Client: How does an antibody cover a site that mixes exposed hydrophobic side chains with both positive and negative charges? The target is a DUF3558 domain-containing protein from Amycolatopsis.

Target sequence: MWRPTKSDNGCASQKHGFGSVSIYLVPEAGIDQLSPGQGSKIPTRVGSREAVEIPGDAGKQACTVAIAVTKGSRMTASTSLNKGTNEEACALSREIATAAEPELPRGN

Starting Fv: VH: EVQLLESGGGLVQPGGSLRLSCAASGFTSFTLQSTWVRQAPGKGLEWVSSILPFLGSTYYADSVKGRFTISRDNSKNTLYLQMNSLRAEDTAVYYCAKAVIVPKDMFVRPLWGRGTLVTVSS VL: DIQMTQSPSSLSASVGDRVTITCRASQSVDDYLNWYQQKPGKAPKLLIYAASNLDSGVPSRFSGSGSGTDFTLTISSLQPEDFATYYCQQEYDDPWTFGQGTKLEIK

Computed backbone of the complex, before any changes:
Amino acid sequence: MWRPTKSDNGCASQKHGFGSVSIYLVPEAGIDQLSPGQGSKIPTRVGSREAVEIPGDAGKQACTVAIAVTKGSRMTASTSLNKGTNEEACALSREIATAAEPELPRGN
Amino acid sequence: EVQLLESGGGLVQPGGSLRLSCAASGFTSFTLQSTWVRQAPGKGLEWVSSILPFLGSTYYADSVKGRFTISRDNSKNTLYLQMNSLRAEDTAVYYCAKAVIVPKDMFVRPLWGRGTLVTVSS
Amino acid sequence: DIQMTQSPSSLSASVGDRVTITCRASQSVDDYLNWYQQKPGKAPKLLIYAASNLDSGVPSRFSGSGSGTDFTLTISSLQPEDFATYYCQQEYDDPWTFGQGTKLEIK
């Protein structure tokens, strides 16, 4: 089973030998303010919402998908894998973001 | 809230087969990992099999390898355990357990079903 | 496989007592150690994850400690509803392995 960590604005979970995932709502910063870390922001969409994908943001086998909730707020879905590729991490981050998108506030 | 419901248990003779199902209902959720755990009468908990949601990698306890198959149908949000060549020592309550993300509440939590009894007896 | 050994296998205690249950892993599992409570005829209920973190809704009288190979579940003031069997479980590696359980009987 995955080890959870919960906070006021989201959660993370870690599985030894596989990696970690997280989902966080960031009410004070939009996707324009998101640091690409070690990667580059690739414009994309999740459903009808503007989003960015950042393959390799935390180095190898990592990816973040972030959805613009408003101009000044975002949701981030991040994956780090112990084994695999940035593309595999992005696929998982995309699935998490896609599952979360319908529950996000409307207000763009 | 999300609930897991197992079905497909029953009485079967040695060498027989059963297919267990685990259906999830309730809030929208994303499943990170699905697992079968069993408990023989009066005994402890034993992990049986797991399937990861993304790559579909499957894992089995040595006691069931080659006889049991875990699978899922994402369109029905249902987990399966196909049990073949059943033996008396497979008699147990079988629990479905999942690690899920519940986006509405922004948390990850293990969920357990209520269990379904499998009895393998002549 | 990582073997999990619980002590004791059973114990009796009175309401209000402090109860301690231990779990030992055959190799380090870091803090990937969970504690479950199981009442007769019910599914296991998660109490503690990552060795020391209470699951949501679990009373504060429950606590977990330890890392590596040695872990402890403590109930600081036993209540009547705490009559159950308790299991430790490692999530460090597949397969998951469980302790054999500790049956707690309340006098």
């Amino acid at each position: 089973m995955w080890r959870p960590t919960k906070s006021d604005n989201g959660c993370a979970s870690q599985k030894h030998g596989f990696g970690s995932v997280s989902i966080y709502l960031v009410p004070e910063a939009g996707i324009d303010q998101l640091s690409p870390g070690q990667g580059s922001k690739i414009p994309t969409r999740v459903g009808s919402r503007e989003a960015v994908e950042i393959p390799g943001d935390a180095g190898k086998q990592a990816c973040t998908v972030a959805i613009a909730v408003t101009k000044g707020s975002r949701m981030t879905a991040s994956t780090s894998l112990n084994k695999g590729t940035n593309e595999e991490a992005c696929a998982l981050s995309r699935e998490i973001a896609t599952a979360a998108e319908p529950e996000l506030p409307r207000g763009n | 809230e999300v609930q897991l419901l197992e079905s497909g248990g029953g009485l079967v003779q040695p060498g027989g087969s059963l297919r267990l199902s685990c259906a999830a209902s309730g809030f929208t959720s994303f499943t990170l990992q699905s697992t079968w755990v069993r408990q023989a009468p009066g005994k402890g908990l034993e992990w049986v099999s797991s399937i990861l949601p993304f790559l579909g990698s499957t894992y089995y306890a040595d006691s069931v390898k080659g006889r049991f198959t875990i699978s899922r149908d994402n369109s029905k949000n249902t987990l399966y355990l196909q049990m073949n060549s059943l033996r008396a020592e497979d008699t147990a309550v079988y629990y479905c357990a999942k690690a899920v993300i519940v986006p509405k509440d922004m948390f990850v939590r293990p969920l357990w079903g209520r269990g379904t009894l499998v009895t393998v007896s002549s | 496989d990582i073997q999990m050994t619980q002590s004791p296998s059973s114990l009796s205690a009175s309401v209000g007592d402090r109860v301690t249950i231990t779990c030992r892993a055959s190799q380090s599992v870091d803090d990937y150690l969970n504690w479950y409570q199981q009442k007769p005829g019910k599914a296991p209920k998660l109490l503690i994850y990552a060795a020391s973190n209470l699951d949501s809704g679990v009373p504060s009288r429950f606590s977990g400690s330890g890392s590596g190979t040695d872990f402890t579940l403590t109930i600081s003031s036993l209540q009547p509803e705490d009559f159950a069997t308790y299991y430790c479980q490692q999530e460090y590696d597949d397969p998951w392995t469980f302790g054999q359980g500790t049956k707690l009987e309340i006098k």

Consultant: It has to shield the hydrophobic parts without stranding the charges. In the starting model, VH covers helix residues L92 and I96 and strand residues V21 and I23, while VL meets R3, K15 and H16. All structures and binding changes here are computational predictions, with no laboratory measurement behind them. Numbering is sequential along each chain, and residues without VH or VL belong to the target.

Client: What does the first step, VH L32→N with VH K104→H, do?

Consultant: Predicted affinity is lower. VH L32 in CDR-H1 lies against W2 and V21, while VH K104 only grazes E103. Asparagine may suit that hydrophobic spot poorly, but the variant has no reliable pose to check.

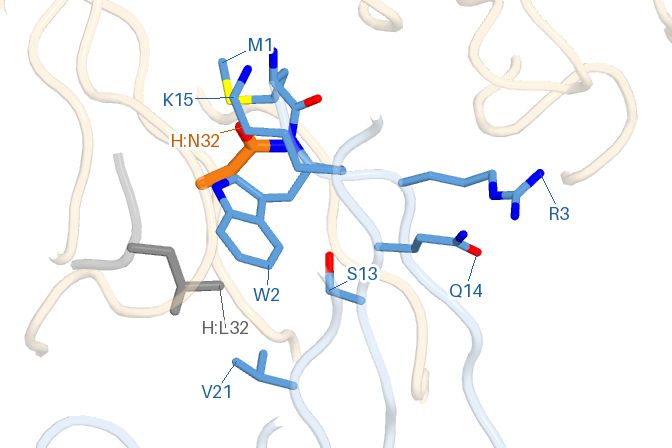
VH L32→N near W2 and V21, overlaid on the earlier pose, with the old side chain gray, the new orange and target residues blue. These views use one predicted model apiece and draw its polar contacts as dashes; the text counts only contacts that most of the models share.

Client: And VH L55→F with VL Y92→I?

Consultant: Predicted affinity is again lower. VH L55 just brushes E88, whereas VL Y92 in CDR-L3 rests on H16 and hydrogen-bonds to it through the backbone. The variant's placement is too uncertain to show new contacts.

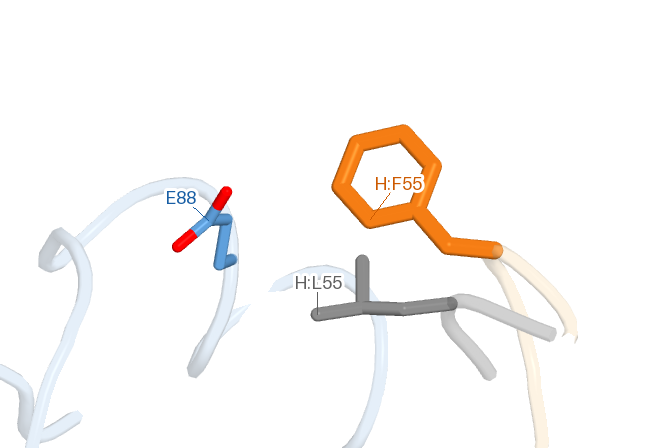
VH L55→F near E88, overlaid on the earlier pose.

Client: What about VL Y49→L and VL Y92→P?

Consultant: The pair lowers predicted affinity, with no dependable pose. It removes the framework ring lying on P4 and the ring on H16, and proline also constrains the backbone. Either replacement could be responsible.

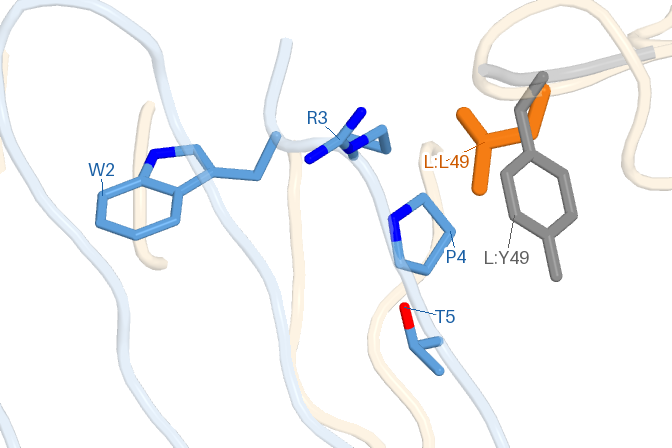
VL Y49→L near P4, overlaid on the earlier pose.

Client: How do VH F107→L and VL E91→R fare?

Consultant: Predicted affinity is lower, and the docking is uncertain. VH F107 in CDR-H3 contacts K6, and VL E91 hydrogen-bonds to the M1 backbone. Arginine may be unwelcome so close to the positive R3 and K15.

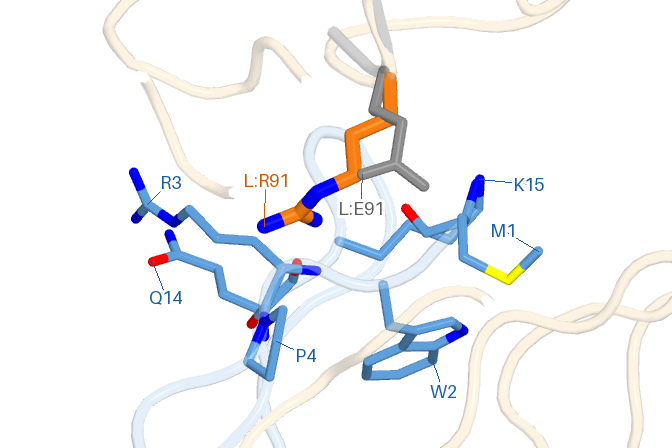
VL E91→R near M1, R3 and K15, overlaid on the earlier pose.

Client: Next, VH T28→S with VL Y32→W?

Consultant: Predicted affinity is higher, making this the best design so far. In CDR-L1, tryptophan gives up tyrosine's hydrogen bond to Q14 but spreads over R3, Q14, K15 and H16. VH 28 skims A99 and E103 either way. The broader ring may help, though it is not isolated.

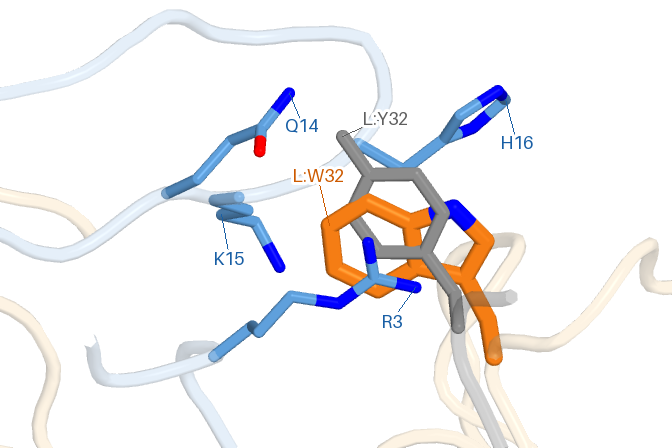
VL Y32→W against R3, Q14, K15 and H16.

Client: What does VL Y92→N do alone?

Consultant: It leaves predicted affinity far lower, without a trustworthy pose. Asparagine could in principle keep the backbone hydrogen bond, so tyrosine's side chain against H16 probably matters.

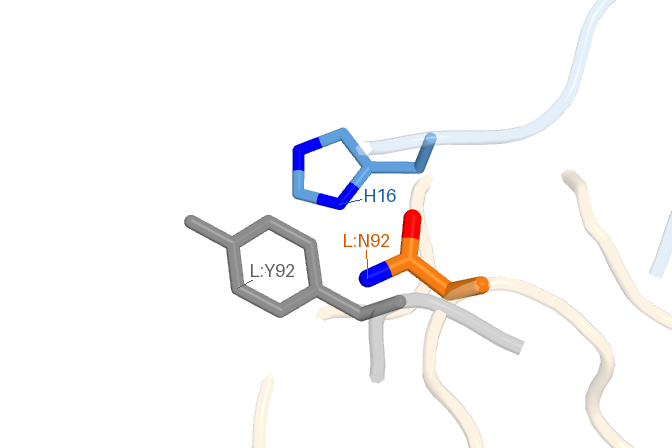
VL Y92→N beside H16.

Client: And VH P103→F?

Consultant: Predicted affinity is much higher, and this replacement carries forward. Proline in CDR-H3 touches A100, while phenylalanine reaches I23, A99, A100 and E103. Small alanines leave room on a helix face, and the ring plausibly fills it. Nearby contacts shift too, with VH F30 gaining A99 and VH K104 losing E103.

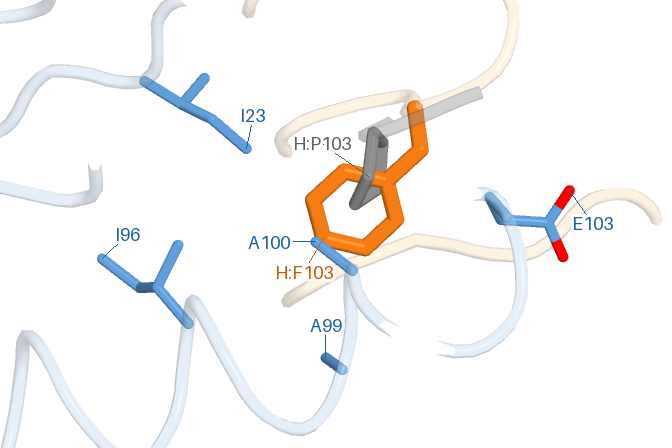
VH P103→F among I23, A99, A100 and E103.

Client: From there, VH F103→H with VH F107→M?

Consultant: Much lower predicted affinity results. Histidine hydrogen-bonds to the A99 backbone but loses I23, and methionine keeps K6 but loses P4. The new bond apparently cannot make up for the reduced hydrophobic contact.

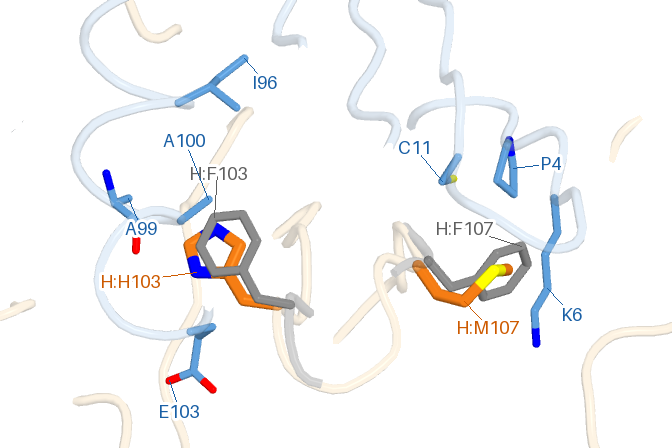
VH F103→H and VH F107→M near A99, A100, P4 and K6.

Client: What happens with VH S28→G and VH Q33→E?

Consultant: Predicted affinity is higher, so both stay. Glutamate in CDR-H1 keeps the hydrogen bond to W2 and turns the one with K15 into a salt bridge, while glycine mostly withdraws from E103. Charge pairing is a likely explanation, although VH I101 also gains I23 and neither replacement is isolated.

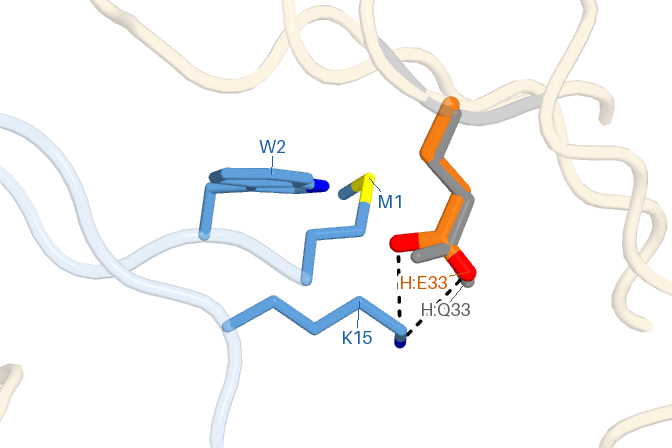
VH Q33→E beside W2 and K15.

Client: How about VH F107→D with VL W32→Q?

Consultant: Against the best design so far, predicted affinity is lower. Aspartate retains K6 but loses P4 and C11, and glutamine holds only R3 of tryptophan's partners. Smaller polar groups seem to cover these surfaces poorly, even beside positive residues.

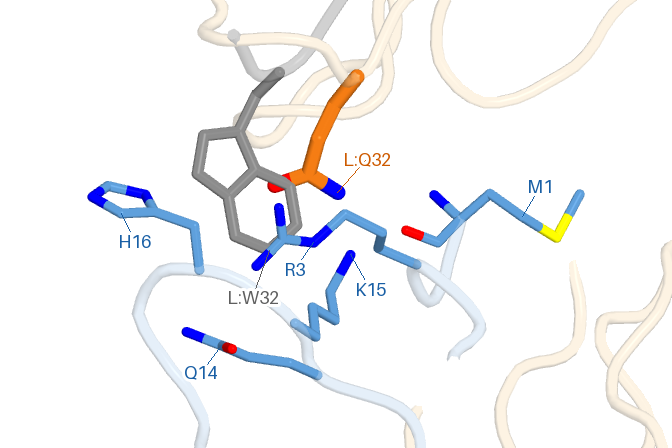
VL W32→Q near R3, Q14, K15 and H16.

Client: And VH L32→K, VH I101→Y and VL Y92→F together?

Consultant: Predicted affinity is far lower, and the complex cannot be modelled reliably. Lysine brings charge to W2 and V21, tyrosine may crowd isoleucine's place between I23 and I96, and phenylalanine removes a hydroxyl near H16. Their effects cannot be separated.

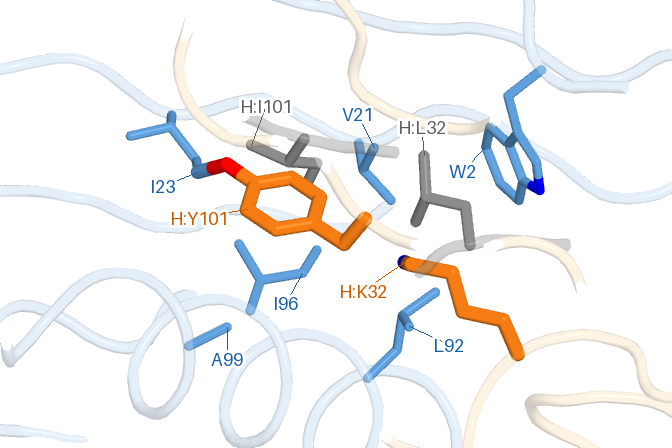
VH I101→Y and VH L32→K near I23, I96, W2 and V21.

Client: What about VL D31→Y?

Consultant: That lowers predicted affinity. Aspartate in CDR-L1 forms a salt bridge with R3, which tyrosine hardly reaches. The lost charge pair probably outweighs a hydrogen bond gained between VL Y92 and H16.

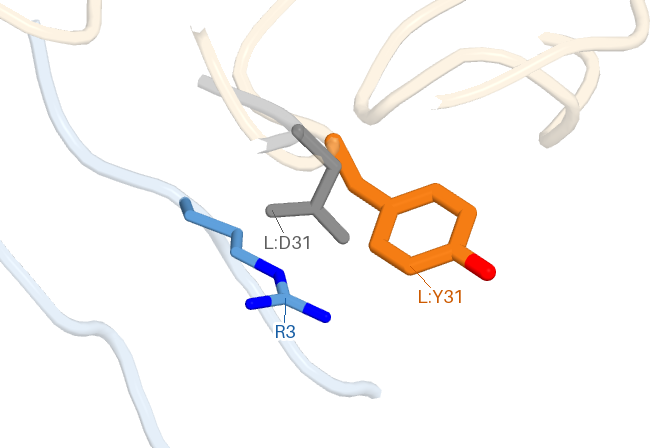
VL D31→Y beside R3.

Client: Then VH P53→R, VH F54→H and VL W96→Y?

Consultant: Predicted affinity is higher, and this becomes the best design so far. In CDR-H2, arginine forms a salt bridge with E95 where proline has no lasting contact, and histidine touches F18, L81 and E88 as well as phenylalanine's partner L92. In CDR-L3, tyrosine trades contact with M1 for a hydrogen bond to K15. Any of these could contribute.

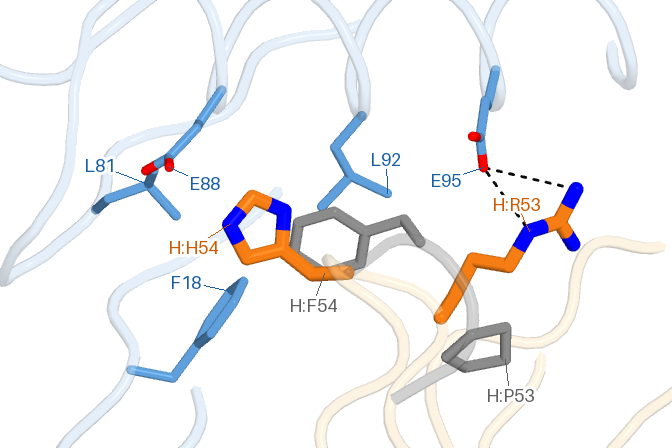
VH F54→H and VH P53→R near F18, L81, E88, L92 and E95.

Client: What follows from VH L32→Q, VH L55→M and VH A99→G?

Consultant: Predicted affinity is much lower. Glutamine hydrogen-bonds to S13 but loses V21, glycine loses alanine's contact with W2, and methionine stays on E88. VH I101 also leaves I23 and I96, suggesting that the hydrophobic center loosens.

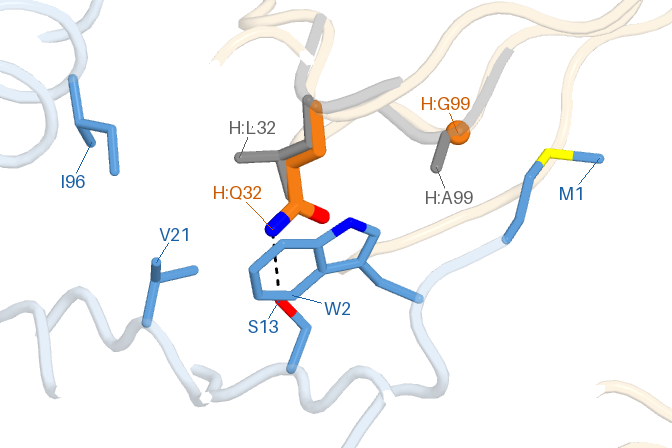
VH L32→Q and VH A99→G near W2, S13 and V21.

Client: And VH F27→W, VH L52→Y and VH L111→S?

Consultant: The three give lower predicted affinity. VH 52 in CDR-H2 touches K15 either way, and the other positions have no persistent target contact before or after. The contacts do not explain this result.

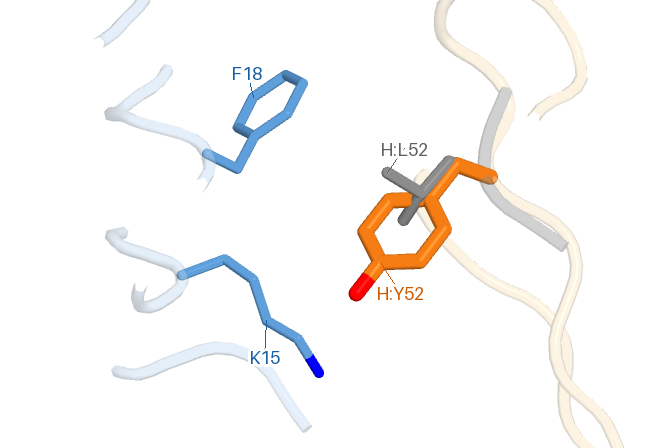
VH L52→Y near K15 and F18.

Client: How does VH I101→V with VL A50→P compare?

Consultant: Predicted affinity is essentially unchanged, so neither is kept. The shorter valine holds I23 but loses I96, and proline in CDR-L2 eases away from R3. This modest trimming seems tolerated.

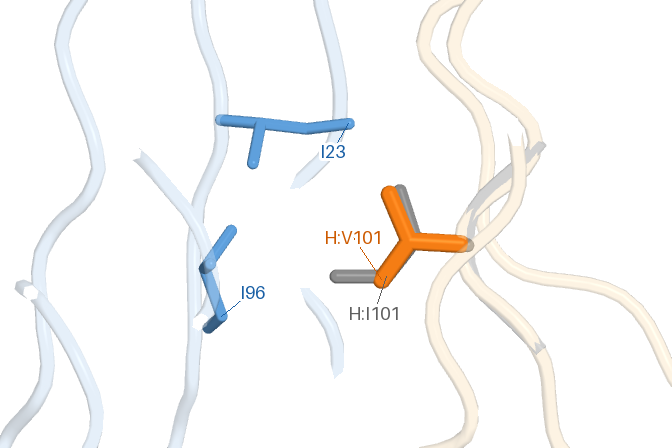
VH I101→V near I23 and I96.

Client: What about VH G28→L with VL Y49→F?

Consultant: Predicted affinity holds about level, and the best design so far stands. Leucine finds no stable partner where glycine grazes E103. Phenylalanine stays on R3 and P4 without tyrosine's hydrogen bond to the P4 backbone, so that bond looks dispensable.

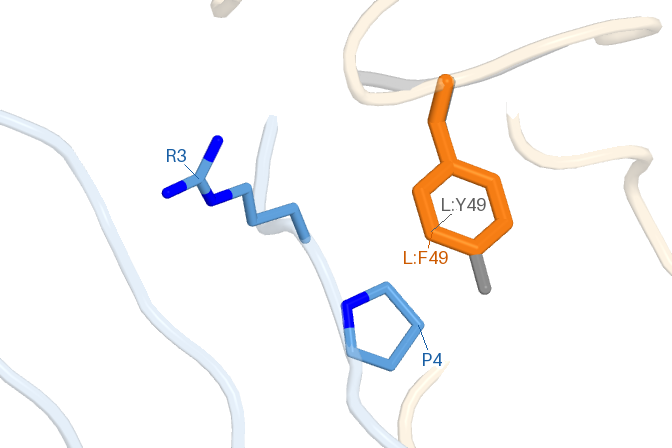
VL Y49→F against R3 and P4.

Client: And VL W32→Y with VL Y96→F?

Consultant: Predicted affinity is about the same, so neither carries forward. Tyrosine covers less than tryptophan but restores the Q14 hydrogen bond, while phenylalanine exchanges the K15 bond for contact with M1. These trades may balance, which cautions against calling tryptophan essential.

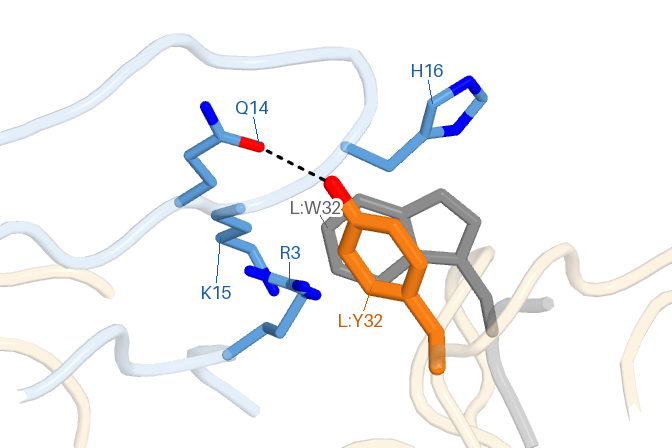
VL W32→Y near R3, Q14, K15 and H16.

Client: Which design is best overall?

Consultant: The one combining VH T28→G, VH Q33→E, VH P53→R, VH F54→H, VH P103→F, VL Y32→W and VL W96→Y. Its predicted affinity is far higher than the starting design's, and its interface is modelled with confidence.

Final Fv: VH: EVQLLESGGGLVQPGGSLRLSCAASGFGSFTLESTWVRQAPGKGLEWVSSILRHLGSTYYADSVKGRFTISRDNSKNTLYLQMNSLRAEDTAVYYCAKAVIVFKDMFVRPLWGRGTLVTVSS VL: DIQMTQSPSSLSASVGDRVTITCRASQSVDDWLNWYQQKPGKAPKLLIYAASNLDSGVPSRFSGSGSGTDFTLTISSLQPEDFATYYCQQEYDDPYTFGQGTKLEIK

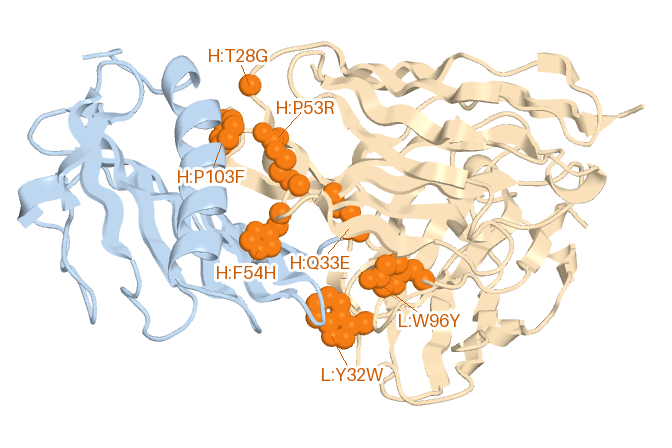
The whole final complex, with the target pale blue, the binder pale orange and side chains that differ from the start as orange spheres.

Client: So what does this target want from a binder?

Consultant: The predictions favor a hydrophobic center bordered by matched charges. Single replacements give the clearest support for phenylalanine at VH 103 on the helix around A100, tyrosine at VL 92 on H16, and aspartate at VL 31 facing R3.

Combined replacements suggest, less firmly, leucine at VH 32 on W2 and V21, isoleucine or valine at VH 101 on I23, phenylalanine at VH 107 on P4 and K6, and aromatic rings at VL 32 and VL 49 around R3. The favored design also pairs VH E33 with K15, VH R53 with E95, and VL E91 with the M1 backbone, while VH F30 and VH H54 cover L92.

The predictions argue against putting polar groups into the hydrophobic center, even when they gain a hydrogen bond, and against giving up the tyrosine on H16 or the acidic partner of R3.